# Interface replacements in a nanobody against ribosomal protein bS20

Target, small ribosomal subunit protein bS20 from the Terrabacteria group: MPQRAHMEKHLRQTRKRTLRNRTRRRDMKEAVRAVVEAAQAGNADAVKGALPQAQQAIDKAARHGIIHPNTAGRRKSRLVARVRRMLEQE

Starting nanobody (both chains numbered sequentially): QVQLQESGGGLVQAGGSLRLSCKASGIIFELYEYTWYRQAPGKERELVALITPSNSRVTVDSVKGRFTISRDNVQNTVYLEMNNLKPEDTAVYYCNAARRGRGGGYWGQGTQVTVSS

Predicted complex (target, then binder):
């Protein structure tokens, strides 16, 4: 009886962690896509306001093991360079 | 002629809810990205939320979980659902529409949101 209740609690905790990690991955991908699309639209103000949110989402994904820690800096660098280049094309 | 018309602002008690609307005319609505900004007295204008033609969204941390941006391509309207409002949300809220090749985009006149204690 006690081991069944312990196992059921463990399963609930595992499901919560899995859902949080999927949400973090989705948040990262959506924020990055939104900033890139804003840059494609030439919307420098929107890029300025939204880029920090995308960078935070990348860092959060790395902290929680959703992406490899070594890629966080590279992903942020590539994002900044990409959106800067798109805005300069105006 | 392009027009963005915000509405739905007003006075509300803390903890309350409002839905802002931004009705667009004179553009092909679904091709634009839409951003809500706000500006409180004595402060710089700040981004609140963004929605792109692909329905990708950004919401800033200070309002995440409380505000939701959406759009209706049939009614040519962008929405900002604001829940659990706080006095620090008090500001003029502006709608912006932007698209490739349209410079700085189009702005509405703003709608006042006032949240009392």
């Amino acid at each position: 009886m006690p081991q069944r209740a312990h196992m059921e609690k463990h399963l609930r905790q595992t499901r919560k962690r899995t859902l949080r990690n999927r949400t973090r991955r989705r948040d990262m991908k959506e924020a990055v896509r939104a900033v890139v699309e804003a840059a494609q639209a030439g919307n420098a103000d929107a890029v300025k306001g939204a880029l920090p949110q995308a960078q935070q989402a990348i860092d959060k994904a790395a902290r929680h093991g959703i992406i490899h820690p070594n890629t966080a800096g590279r992903r942020k660098s590539r994002l900044v360079a990409r959106v800067r280049r798109m805005l300069e094309q105006e | 002629q392009v027009q963005l018309q915000e509405s739905g602002g007003g006075l509300v008690q803390a903890g309350g809810s409002l839905r802002l609307s931004c009705k667009a005319s004179g553009i092909i609505f679904e091709l634009y990205e839409y951003t809500w900004y706000r500006q409180a007295p004595g402060k710089e204008r700040e981004l609140v939320a963004l929605i792109t033609p692909s329905n990708s969204r950004v919401t800033v941390d200070s309002v995440k979980g409380r505000f939701t941006i959406s759009r209706d391509n049939v009614q040519n309207t962008v929405y900002l659902e604001m829940n659990n409002l706080k006095p620090e949300d008090t500001a003029v809220y502006y709608c912006n529409a932007a698209r490739r090749g349209r410079g700085g985009g189009y702005w509405g006149q703003g709608t006042q949101v006032t949240v009392s204690s």

All structures and binding effects here were computed, and none was measured.

## CDR2 and position 100 of CDR3

The first round, L50→I/R100→G, was predicted to be strongly damaging relative to the starting design, which served as the reference. Binder L50 had rested against target A34, whereas isoleucine lay against target A46. Glycine lost the arginine's hydrogen bond to the target Q40 backbone, and the binder framework lost its contacts with target Q53.

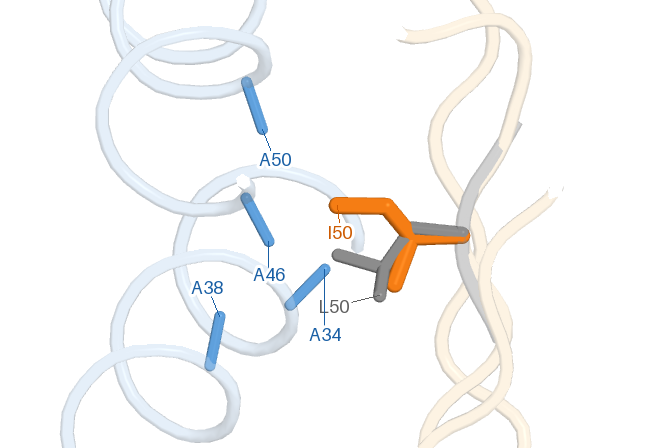
L50→I near target A34, A38, A46 and A50, with the old side chain gray, the new one orange and target residues blue. Throughout, dashed lines are the polar contacts of just the one model drawn; the text goes by what most predictions agree on, which may be fewer bonds.

S54→Y/R100→S was also predicted to be severely damaging. The original residues had hydrogen-bonded to target E37 and the target Q40 backbone, respectively. The variant could not be placed reliably, so its contacts remained unknown.

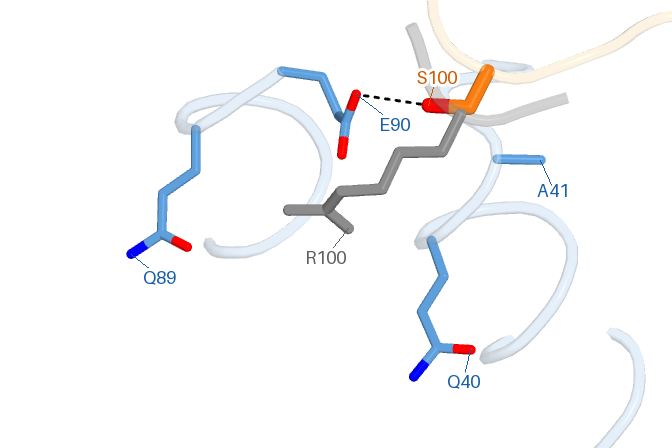
R100→S near target Q40, A41, Q89 and E90.

For L50→T/S54→A, the prediction was again one of heavy damage, and the binding arrangement was uncertain. Threonine offered less nonpolar surface for target A34, and alanine lacked the hydroxyl that had bonded to target E37. Either change could have been responsible.

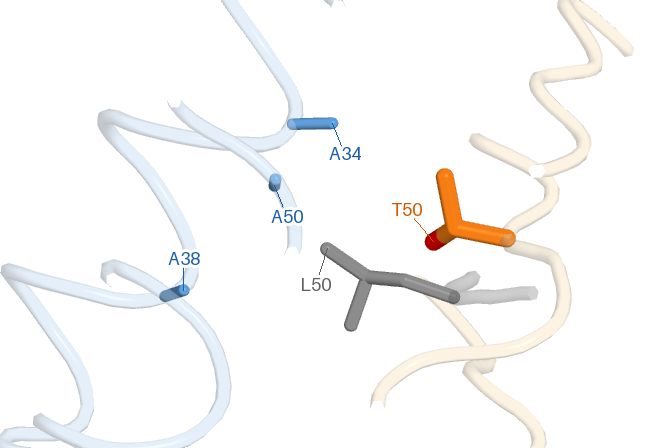
L50→T near target A34, A38 and A50.

S54→W/R57→H was predicted to be strongly damaging. Tryptophan lay against target E37 and Q40 without the serine's hydrogen bond, while position 57 lost its backbone bond to target E30. Binder S56 picked up a bond to target E37, but L50 and T52 lost contact with target A34, suggesting that the bulky ring had disturbed the fit of CDR2.

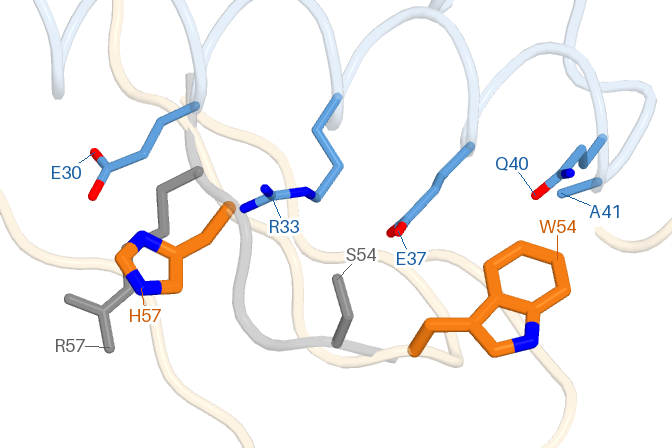
S54→W/R57→H near target E30, R33, E37, Q40 and A41.

## The surface around target A34, A38 and N43

E33→Q/S56→A was predicted to be advantageous and became the reference. Binder E33 had touched target A38 and A41 and bonded to target N43; glutamine stayed against target A38 and bonded to its backbone instead. Alanine preserved the serine's contacts with target R33 and A34, and binder D61 gained a bond to target Q56. Removing a charge and a hydroxyl may have suited this alanine-rich surface, although neither replacement was tested alone.

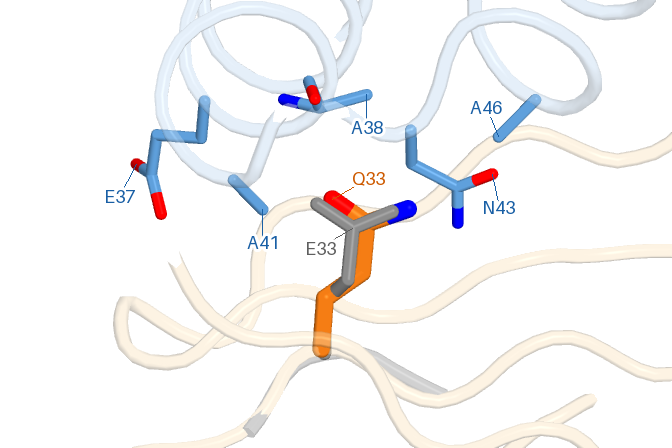
E33→Q near target E37, A38, A41, N43 and A46.

The next round, V58→I/G105→Q, was likewise predicted to be advantageous, and both replacements were carried forward. Isoleucine retained the valine's contacts with target A31, A50 and Q53 and also reached target A34. Glutamine hydrogen-bonded to target N43, where glycine had made no stable contact. Fuller nonpolar packing, the new bond or both could have supplied the gain.

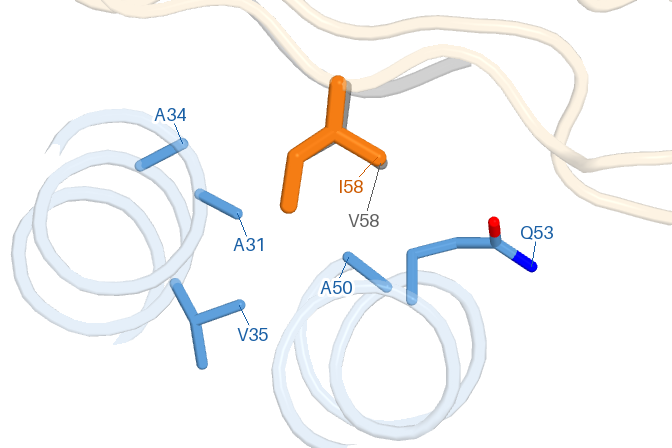
V58→I near target A31, A34, V35, A50 and Q53.

## The loops facing the target helix from E30 to A41

Against this new reference, L50→D/S54→A was predicted to be severely damaging and gave no dependable model of the complex. Binder L50 had only grazed target A34, A46 and A50, but a carboxylate among these methyl groups would probably be costly to bury. Alanine also removed a hydroxyl that now bonded to both target R33 and E37.

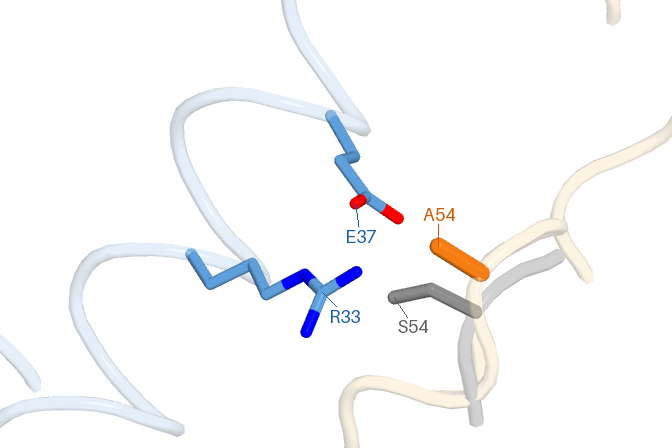
S54→A near target R33 and E37.

T35→L/S54→K was predicted to do substantial damage. Leucine made firmer contact with target A46 than threonine had, but lysine kept only a backbone bond to target R33, forming no salt bridge with target E37. Binder N96 and A98 also lost their hold on target N43.

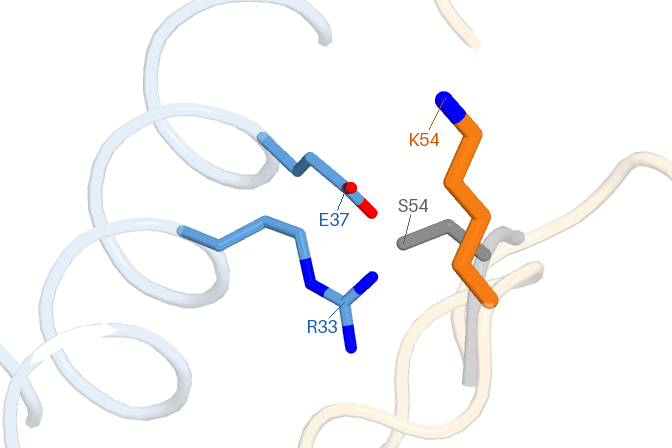
S54→K near target R33 and E37.

S54→Y/R100→Y was predicted to be strongly damaging. Y54 leaned against target E37 without the serine's bonds. Y100 bonded to target E37 and touched target Q40, but gave up the arginine's backbone bonds to target A39, Q40, A41 and M86. The aromatic contacts apparently could not make up for these polar ones.

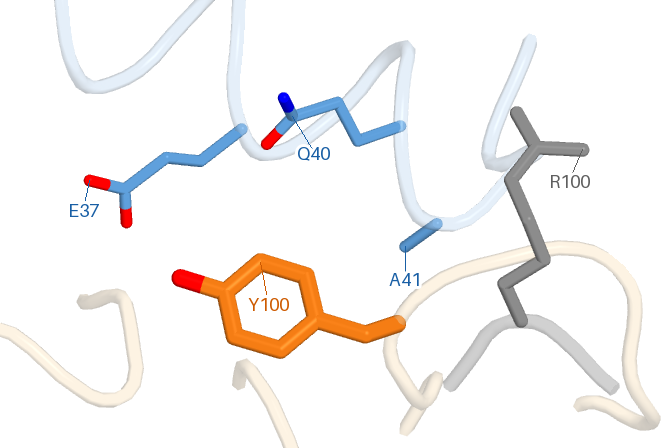
R100→Y near target E37, Q40 and A41, with the old binder laid onto the new pose.

Heavy damage was also predicted for L50→V/R99→Q. Valine only brushed target A46, and glutamine, like the arginine before it, scarcely reached target A41. These small local changes explained little, although binder R100 lost its bond to the target Q40 backbone and Q105 its bond to target N43.

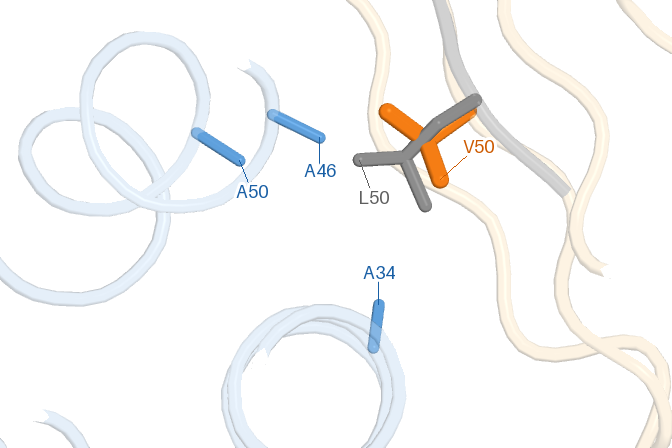
L50→V near target A34, A46 and A50.

Q33→F/A56→F was predicted to be severely damaging. F33 spread from target A38 onto E37 and A46, while F56 touched target E30, A31 and A34 but left R33. The binder shifted, and its framework residues Y37 and L47 lost their contacts with the target A46 backbone and with target G49 and A50, respectively. The rings were probably too large for the original fit.

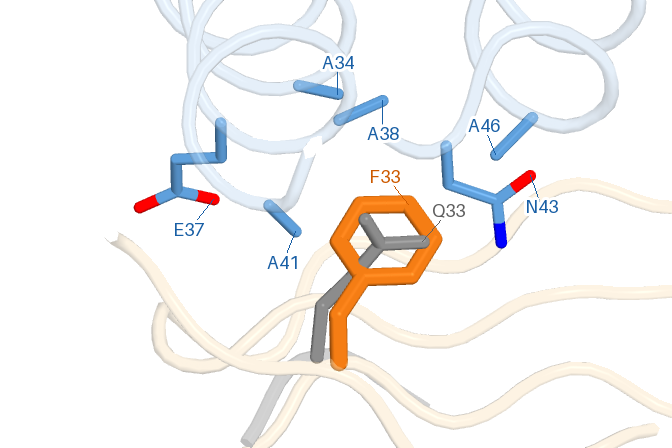
Q33→F near target A34, E37, A38, A41, N43 and A46.

L50→R/S54→Y, too, was predicted to be strongly damaging, with no trustworthy placement of the binder. It introduced a long, charged side chain where leucine had faced target alanines, and a ring where serine had bonded to target R33 and E37.

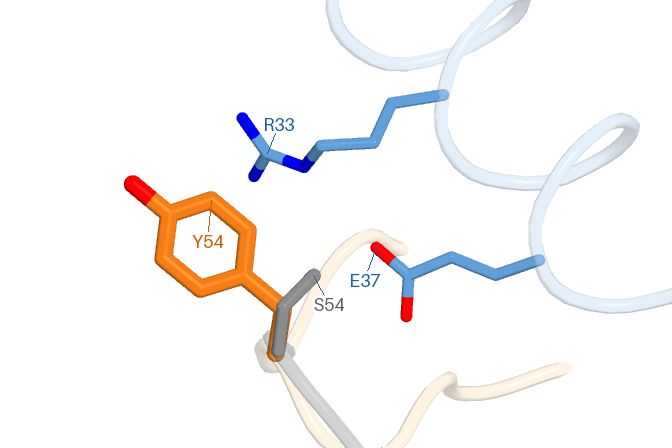
S54→Y near target R33 and E37, with the variant laid onto the earlier design's pose.

S54→G/R99→K was predicted to be damaging, though less so than the preceding pairs. Glycine made backbone bonds to target R33 and E37 but had no side chain to add to them. Lysine remained at the fringe of target A41, and binder Q105 lost its bond to target N43. The missing hydroxyl was a plausible cause.

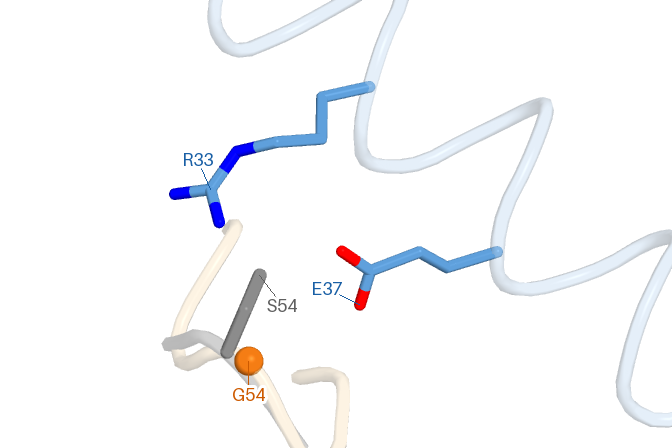
S54→G near target R33 and E37.

Q33→V/T52→A was predicted to be advantageous and supplied the next reference. Valine touched target A41 as well as A38. Alanine stayed against target E37, although it gave up the threonine's bond to that residue and its contact with target A34. Binder L50 now settled against target A34, and S54 against target R33. The smaller side chains may have allowed a closer fit, outweighing lost hydrogen bonds that included the one from binder Q105 to target N43.

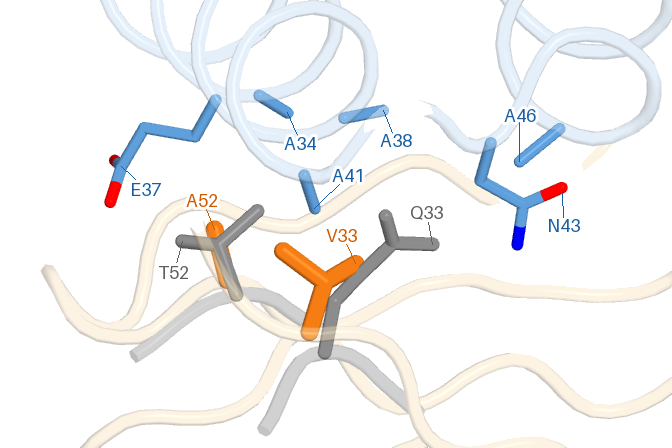
Q33→V/T52→A near target A34, E37, A38, A41, N43 and A46.

S54→R/A56→Y was predicted to be damaging. Arginine made no lasting target contact, forfeiting the serine's bonds to target R33 and E37. Tyrosine still touched target R33 and A34 but, unlike alanine, not E30, and binder V33 lost contact with target A41. Added bulk again seemed to fit poorly.

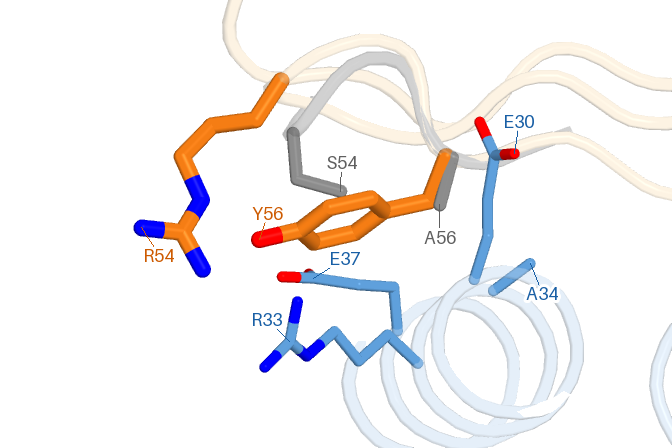
S54→R/A56→Y near target E30, R33, A34 and E37.

## The margins of CDR2 and CDR3

N55→G/R100→K was predicted to be tolerated, with no clear gain, so the reference stood. Position 55 hardly reached target E30 with either residue, and lysine lay against target Q40 as arginine had. Binder S54 lost contact with target R33, while Q105 regained its bond to target N43. A long, positive side chain appeared sufficient at position 100.

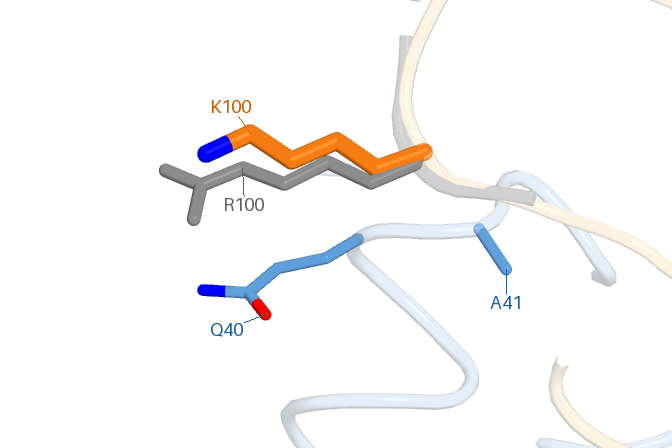
R100→K near target Q40 and A41.

P53→R/R99→W was also predicted to be tolerated and was not carried forward. The proline's packing against target E37 gave way to a backbone hydrogen bond, and tryptophan remained peripheral to target A41. Binder R100 gained backbone bonds to target A39 and A41 but stopped resting against target Q40, and V33 lost contact with target A38. These changes may have balanced out.

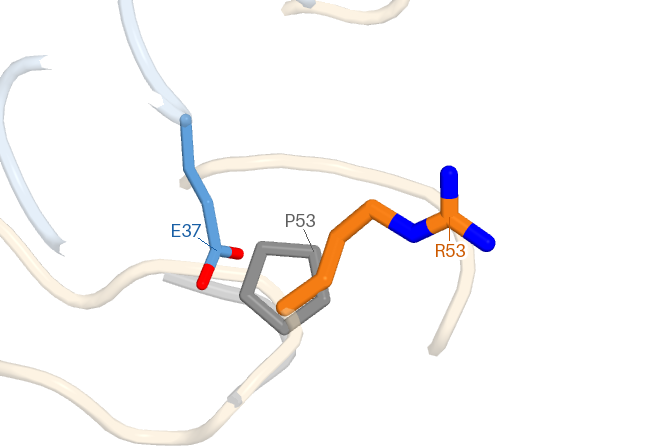
P53→R near target E37.

## The interface as a whole

The best design carried E33→V/T52→A/S56→A/V58→I/G105→Q. It was predicted to be strongly advantageous over the starting nanobody, and its interface was modelled with confidence.

Final nanobody: QVQLQESGGGLVQAGGSLRLSCKASGIIFELYVYTWYRQAPGKERELVALIAPSNARITVDSVKGRFTISRDNVQNTVYLEMNNLKPEDTAVYYCNAARRGRGGQYWGQGTQVTVSS

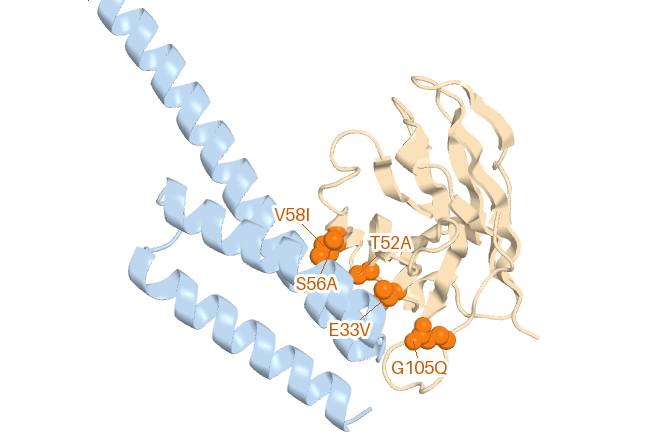
The final complex, with the target pale blue, the binder pale orange and side chains that differ from the start shown as orange spheres.

The predictions favored compact, nonpolar side chains against the target's alanine-rich helices: binder V33 against target A38 and A41, A52 against target E37, A56 against target E30, R33 and A34, and I58 across target A31, A34, A50 and Q53. They also favored keeping binder L50 against target A34, with framework Y37 and L47 covering target D45, A46 and G49.

Polar contacts bordered this surface. Binder S54 bonded to target R33 and E37, the R57 backbone to target E30, and D61 to target Q56. Binder N96, A98 and Q105 surrounded target N43, while arginine or lysine at position 100 lay against target Q40. Binder positions 53, 55 and 99 each accepted a replacement, but without predicted benefit.

The predictions disfavored aromatic rings at binder positions 33 and 56, glycine, serine or tyrosine at 100, and every replacement tried for L50 or S54. Because all replacements came in pairs, these individual preferences remained inferences, with the most consistent support for keeping leucine at 50 and serine at 54.